Side-chain swaps in a minibinder for a chalcone/stilbene synthase C-terminal domain-containing protein

The target is a chalcone/stilbene synthase C-terminal domain-containing protein from Nitrososphaerota.

Target sequence: MSFENLRLLKQKMPREYEKIKIWGFHTAGKRFVDYITQKCRIEKSQAKLTYDLMRETGNTGAVSSLQFMKKVVDKKLLSQNSLGCFFDYGWEGVNLLPFKKL

Starting binder: MLNELKELTIAELGKIAESFKKASKPSSEVSKIVEKYKKKLKKAVEEEKTVFIDIEKIVDIFDDLAEELVKVNGSNTELEKFFRKLGLKTKLN

Co-folded model of the target and the binder:
Amino acid sequence: MSFENLRLLKQKMPREYEKIKIWGFHTAGKRFVDYITQKCRIEKSQAKLTYDLMRETGNTGAVSSLQFMKKVVDKKLLSQNSLGCFFDYGWEGVNLLPFKKL
Amino acid sequence: MLNELKELTIAELGKIAESFKKASKPSSEVSKIVEKYKKKLKKAVEEEKTVFIDIEKIVDIFDDLAEELVKVNGSNTELEKFFRKLGLKTKLN
Repeated sequence: MSFENLRLLKQKMPREYEKIKIWGFHTAGKRFVDYITQKCRIEKSQAKLTYDLMRETGNTGAVSSLQFMKKVVDKKLLSQNSLGCFFDYGWEGVNLLPFKKL
Repeated sequence: MLNELKELTIAELGKIAESFKKASKPSSEVSKIVEKYKKKLKKAVEEEKTVFIDIEKIVDIFDDLAEELVKVNGSNTELEKFFRKLGLKTKLN
């Protein structure tokens, strides 16, 4: 149900979707991120930053996506011309930030 | 179809900008600043040829928003704690 926008991204941009190197998720809890990664067949290593952020800062709510993106940029976690995506599966229905490093 | 995904991205970025406003002392100047940066975020999404946004550009826009809000709010407030939580390296007092 709440995966519709992720499914739409995969459906409309399948080649790019498969090239996504780093995934971020709302920092709602380990079990939540475990569930999402398993269901979407995303490697836990690709979501490592989200797990680290949950440990360091806990749930940052609506700004977890910016927290994630700031870390990706500051720590240079995404190589040139590579893709990433933040997925927020939550109450507000706001959900997807596909991004790239130029 | 690309417009639909871009609209979702614009909405998400707008919500993040609104959280900066909520962390700030309310004023018309804060509101004007936040609206200015919401427009910059929208433009940054719309300028892309794909739905994948330039992450460095987006982070830079939020860094600039944070800097402007510090200048208006004074930097010894809840706003500084909010920025620290986000890992924003702003020019705070």

However plausible they seem, all structures and binding effects described here are computed, not measured.

1. For M1S, L8Q and E12I in the binder, the predicted binding verdict is an improvement, and this variant becomes the baseline. In the first helix, E12 hydrogen-bonds to target S65 but lies near the like-charged D88; I12 instead packs against target N95 and L97. Q8 turns a packing contact with target N5 into a hydrogen bond, while S1 gives up target K12. Relief of charge repulsion may help, although no swap is tested alone.

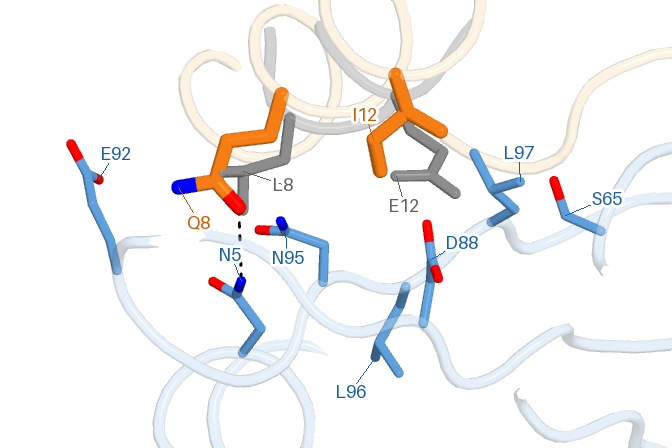
E12I and L8Q near target N5, D88 and L97, with old side chains gray, new ones orange and target residues blue. Each close-up shows one of several predicted models, with close polar atoms joined by dashes; the discussion ignores those that don't recur across predictions.

2. With S1I, E56S and V59F, predicted affinity falls far below the baseline. In the third helix, S56 loses the salt bridge to target K101 and the packing on V73. The bulkier F59 reaches target L66 but also leaves V73, suggesting a poorer fit against this target helix. I1 makes no lasting contact.

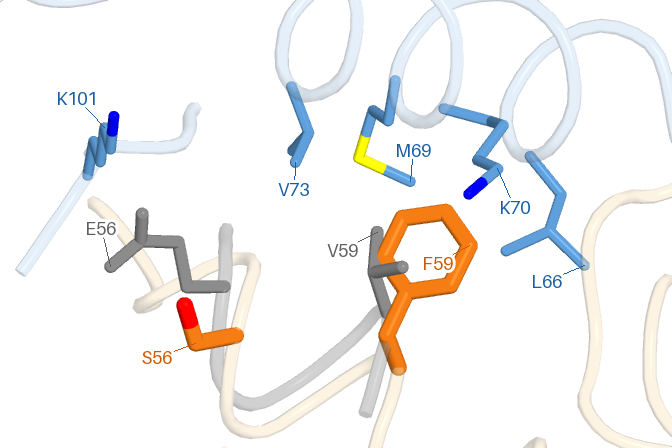
V59F and E56S with target L66, M69, K70, V73 and K101.

3. T9I, F52L and I53S, compared with the baseline, are predicted to reduce affinity. I9 lacks the hydroxyl that bonds to the backbone of target L96. In the binder's interface loop, leucine covers less than F52, losing target L9, E16, I20 and F99. S53 keeps its backbone hydrogen bonds to target P98 and K100 but stops packing on F99. Any of these losses could contribute.

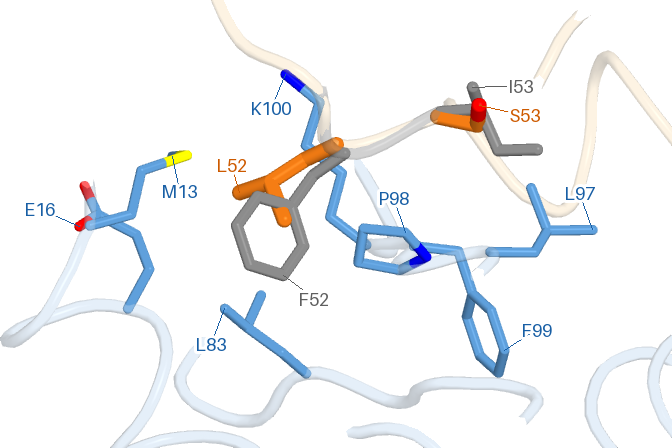
F52L and I53S with target M13, E16, L83 and L97 through K100.

4. The verdict on L5V, E48K and K85A is that predicted binding holds steady, and the baseline stays. V5 keeps target N5 and adds P98. Charge reversal at binder position 48 removes the salt bridge to target K100, and A85 loses target T60. Neither lost contact appears essential.

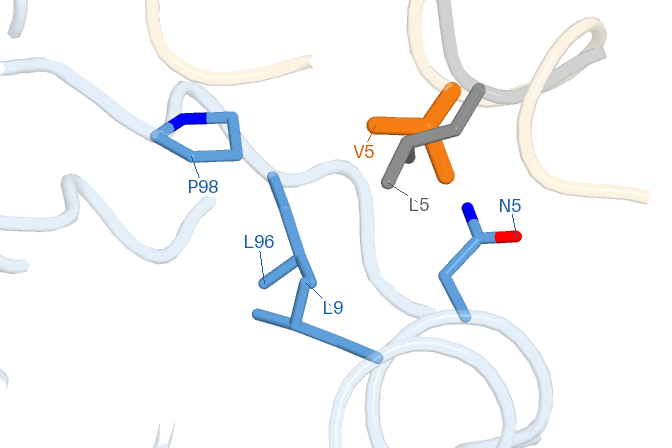
L5V with target N5, L9, L96 and P98.

5. With L2E, I16V and E56D, computed affinity shows no real departure from the baseline, and the swaps are not kept. E2 largely abandons the leucine's contacts with target L8, K12 and M13. V16 retains target L66 and adds V63, while the shorter D56 leaves target V73 but still pairs with K101. The swaps may be individually neutral or may offset each other.

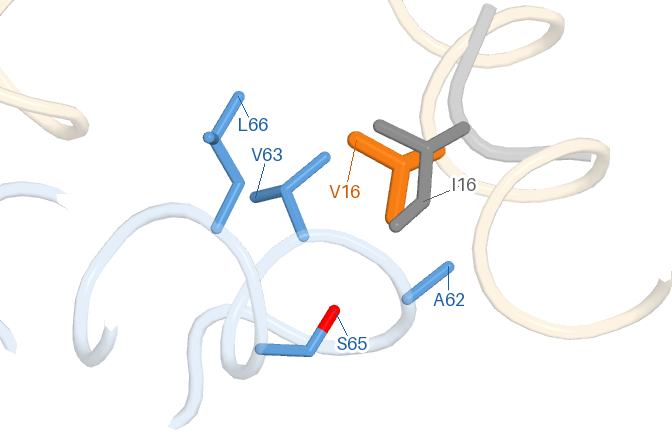
I16V with target A62, V63, S65 and L66.

6. V51A, F52L and I55K are predicted to reduce affinity sharply relative to the baseline. A51 trades target P98 for M13, and L52 again covers less than phenylalanine. I55, in the third helix, sits among target M69, V72, V73 and F99. Lysine loses M69 and brings a charge into this hydrophobic patch, which is probably costly.

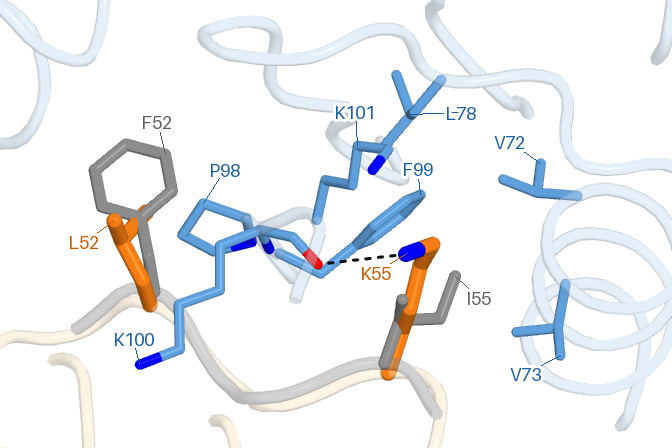
F52L and I55K with target V72, V73, L78 and P98 through K101.

7. For Q8L, E56P and D63N, the verdict is worse predicted binding than the baseline. L8 packs on target N95 in place of the hydrogen bond to N5. P56 still touches target V73 and K101, and N63 grazes K70, but neither can form a salt bridge. Removing both acids opposite these lysines plausibly explains the decline.

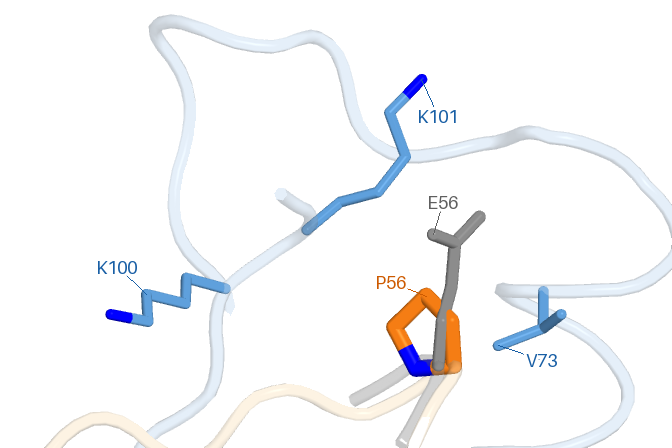
E56P with target V73, K100 and K101.

8. With S1W, L5F, V51M and L86Y, modelled affinity declines steeply from the baseline. W1, F5 and M51 all gain target contacts, but binder L2 loses its hold on target L8, K12 and M13. In the fourth helix, Y86 keeps target V63 and Q67 yet loses L66. The added bulk may disturb the fit, though the contacts do not fully explain so large a drop.

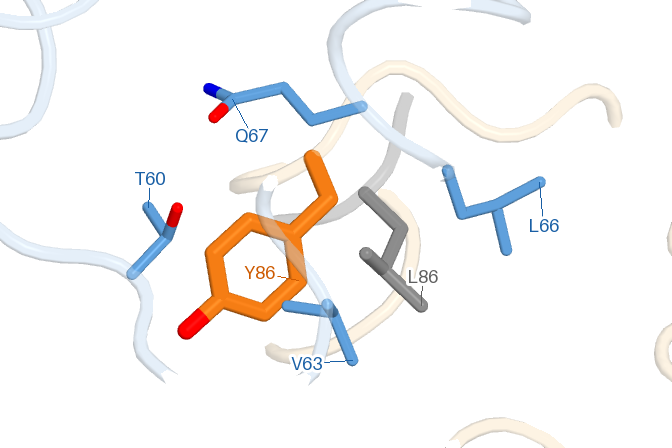
L86Y with target T60, V63, L66 and Q67.

9. T9P, E48D and I55Q, set against the baseline, are predicted to lower affinity. P9 loses the hydrogen bond to target L96 and may distort the first helix. D48 preserves the salt bridge to target K100. Q55 keeps its backbone bond to that residue but loses target M69 and V72, again suggesting that this patch prefers a nonpolar partner.

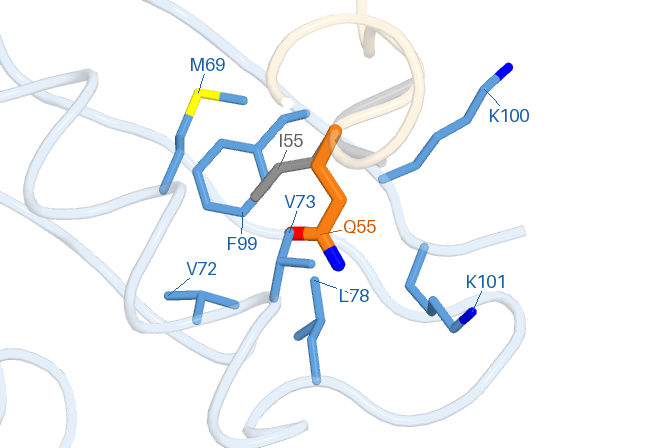
I55Q with target M69, V72, V73, L78 and F99 through K101.

10. For I16V, I53V, E56D and V70A, the verdict is improved predicted binding, and all are carried into the new baseline. V16 adds target V63, and D56 maintains the salt bridge to target K101. V53 preserves the backbone bonds and the packing on target F99, while binder position 70 has no stable target contact before or after. Since I16V and E56D gave no gain alongside L2E, the source of the improvement remains uncertain.

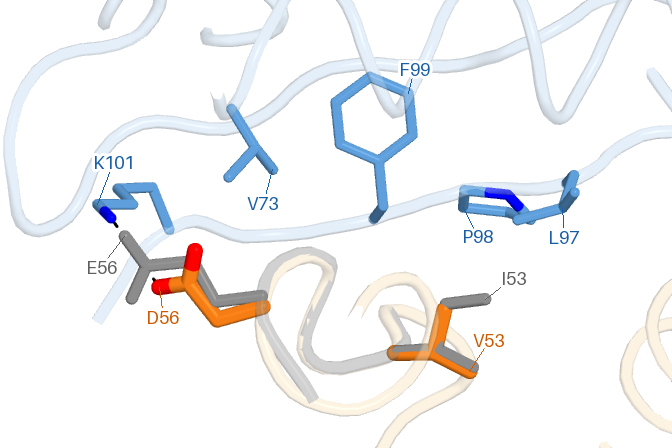
I53V and E56D with target V73, L97, P98, F99 and K101.

11. With F52M, F62Y and L86F, predicted affinity drops below the new baseline. M52 loses target L9, M13, I20 and L83, whereas Y62 and F86 retain their predecessors' partners around target L66. The likeliest cause is that a flexible methionine fills its site less well than the flat phenyl ring.

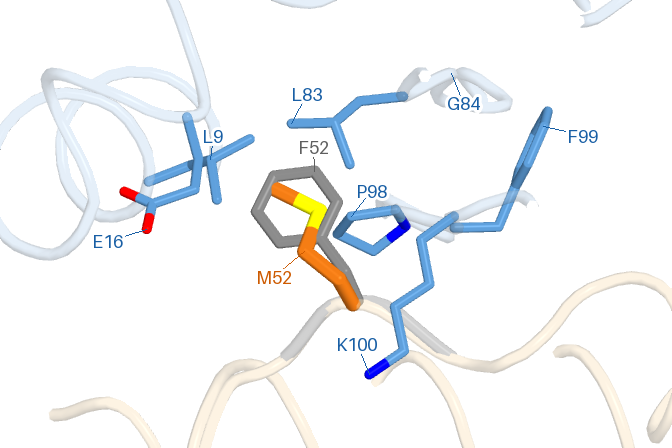
F52M with target L9, E16, L83, G84 and P98 through K100.

12. K85F, L86K and G87A are expected to weaken binding compared with the baseline. At the end of the fourth helix, F85 loses target T60, and K86 only brushes V63, giving up L66 and Q67. A87, like the glycine, contributes little contact. Because K85A was tolerated in another combination, the lost leucine packing is the stronger suspect.

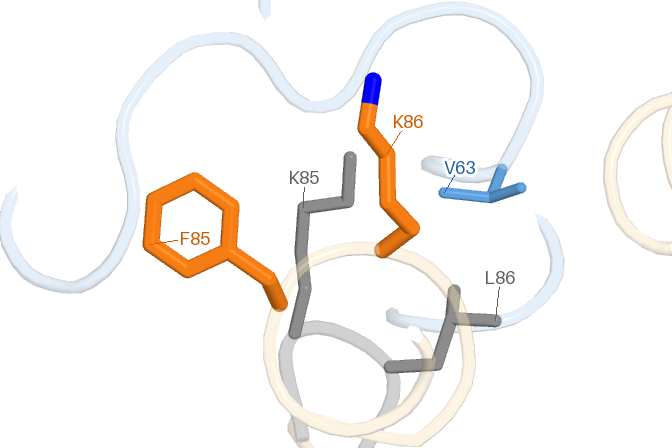
L86K and K85F near target V63, with the old binder laid onto the new pose.

13. The verdict on I12A, E48Q and F52N is poorer predicted binding than the baseline. Alanine no longer reaches target D88 or N95 through L97, and Q48 loses the salt bridge to target K100. N52 gains a hydrogen bond to target E16 but packs only on P98 and F99. That bond apparently cannot offset the combined losses.

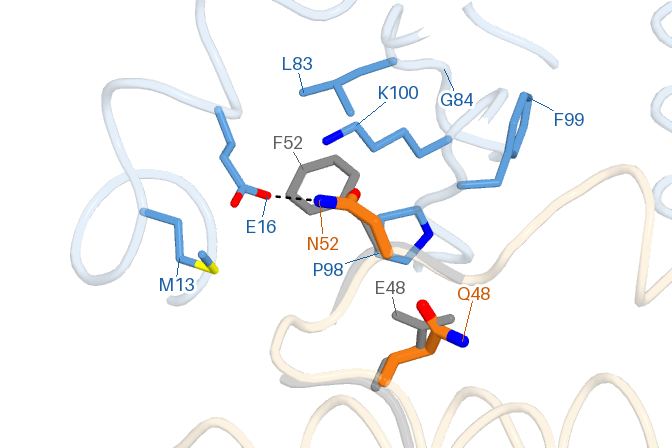
F52N and E48Q with target M13, E16, L83, G84 and P98 through K100.

14. With Q8E, I55L and L88F, computed affinity stays about level, so the baseline is retained. E8 leaves target N5 and hydrogen-bonds to N95, and F88 adds target L66 to its K70 contact. Unlike lysine or glutamine, L55 holds target M69, V72, V73 and F99 together, consistent with a need for aliphatic character here.

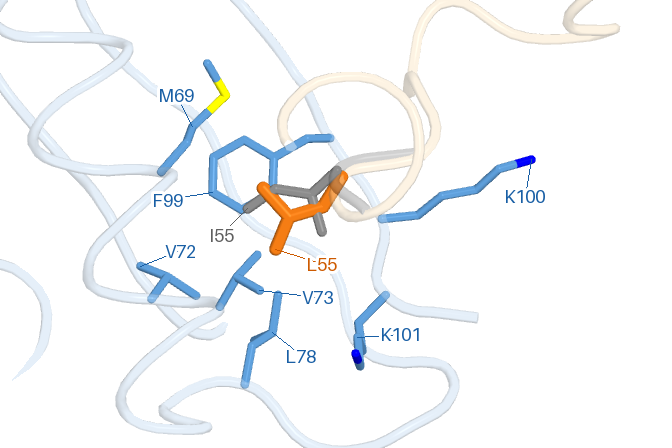
I55L with target M69, V72, V73, L78 and F99 through K101.

15. L5M, E48W and F52Y, compared with the baseline, are predicted to diminish affinity. M5 moves from target N5, L8 and L9 to L96, and W48 exchanges its salt bridge for packing on target L102. Y52 remains aromatic but loses target L9, M13, I20 and K100, hinting that even an added hydroxyl fits poorly.

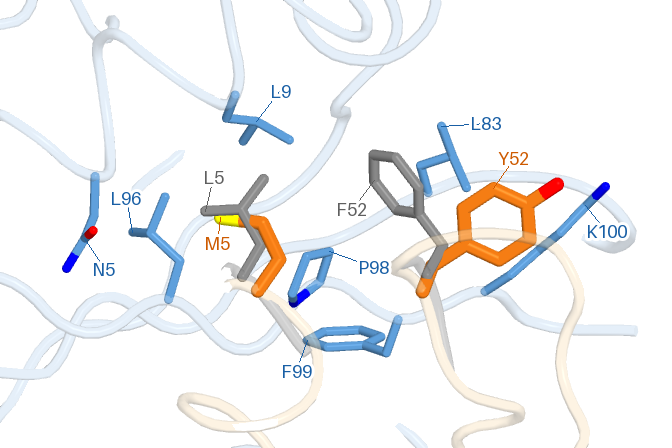
F52Y and L5M with target N5, L9, L83, L96 and P98 through K100.

16. For E48D, T50S, D54F and F62W, the verdict is far worse predicted binding, and the variant cannot be placed reliably on the target. In the baseline, these positions meet target K100, M13, L102 and L66, respectively. The larger F54 or W62 might crowd the interface, but without a dependable structure this is conjecture.

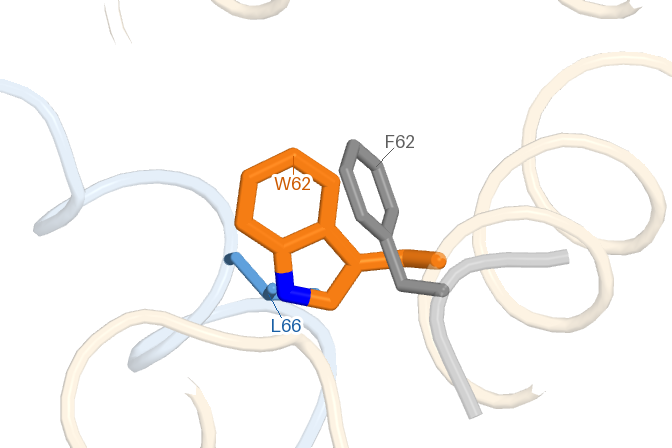
F62W beside target L66, with the variant laid onto the earlier design's pose.

The best design overall is variant 10, which carries M1S, L8Q, E12I, I16V, I53V, E56D and V70A. It is predicted to bind far better than the starting binder, with a confidently modelled interface.

Final binder: SLNELKEQTIAILGKVAESFKKASKPSSEVSKIVEKYKKKLKKAVEEEKTVFVDIDKIVDIFDDLAEELAKVNGSNTELEKFFRKLGLKTKLN

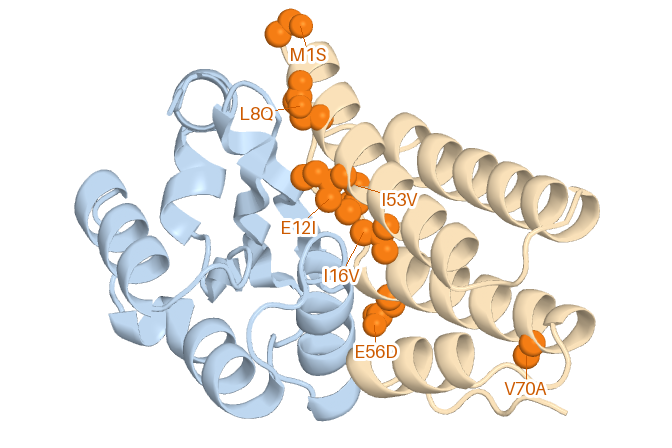
The final complex, with the target pale blue, the binder pale orange and side chains that differ from the start as orange spheres.

Although the swaps were only tested in groups, the predictions favor a largely hydrophobic interface centered on binder positions 52 to 55. They favor phenylalanine at 52, spanning target L9, M13, I20, L83 and P98; valine or isoleucine at 53, whose backbone pairs with target P98 and K100; and isoleucine or leucine at 55, against target M69, V72, V73 and F99. On either side, they favor binder I12 over target L97, V59 against target V73, and L86 against target V63 and L66.

The favored polar contacts join binder T9 to the backbone of target L96, an acid at 56 to target K101, and D63 to target K70. The salt bridge from binder E48 appears dispensable. The predictions argue against replacing binder F52, putting polar side chains at 55 or 86, placing an acid at 12 beside target D88, or adding bulk at several positions at once.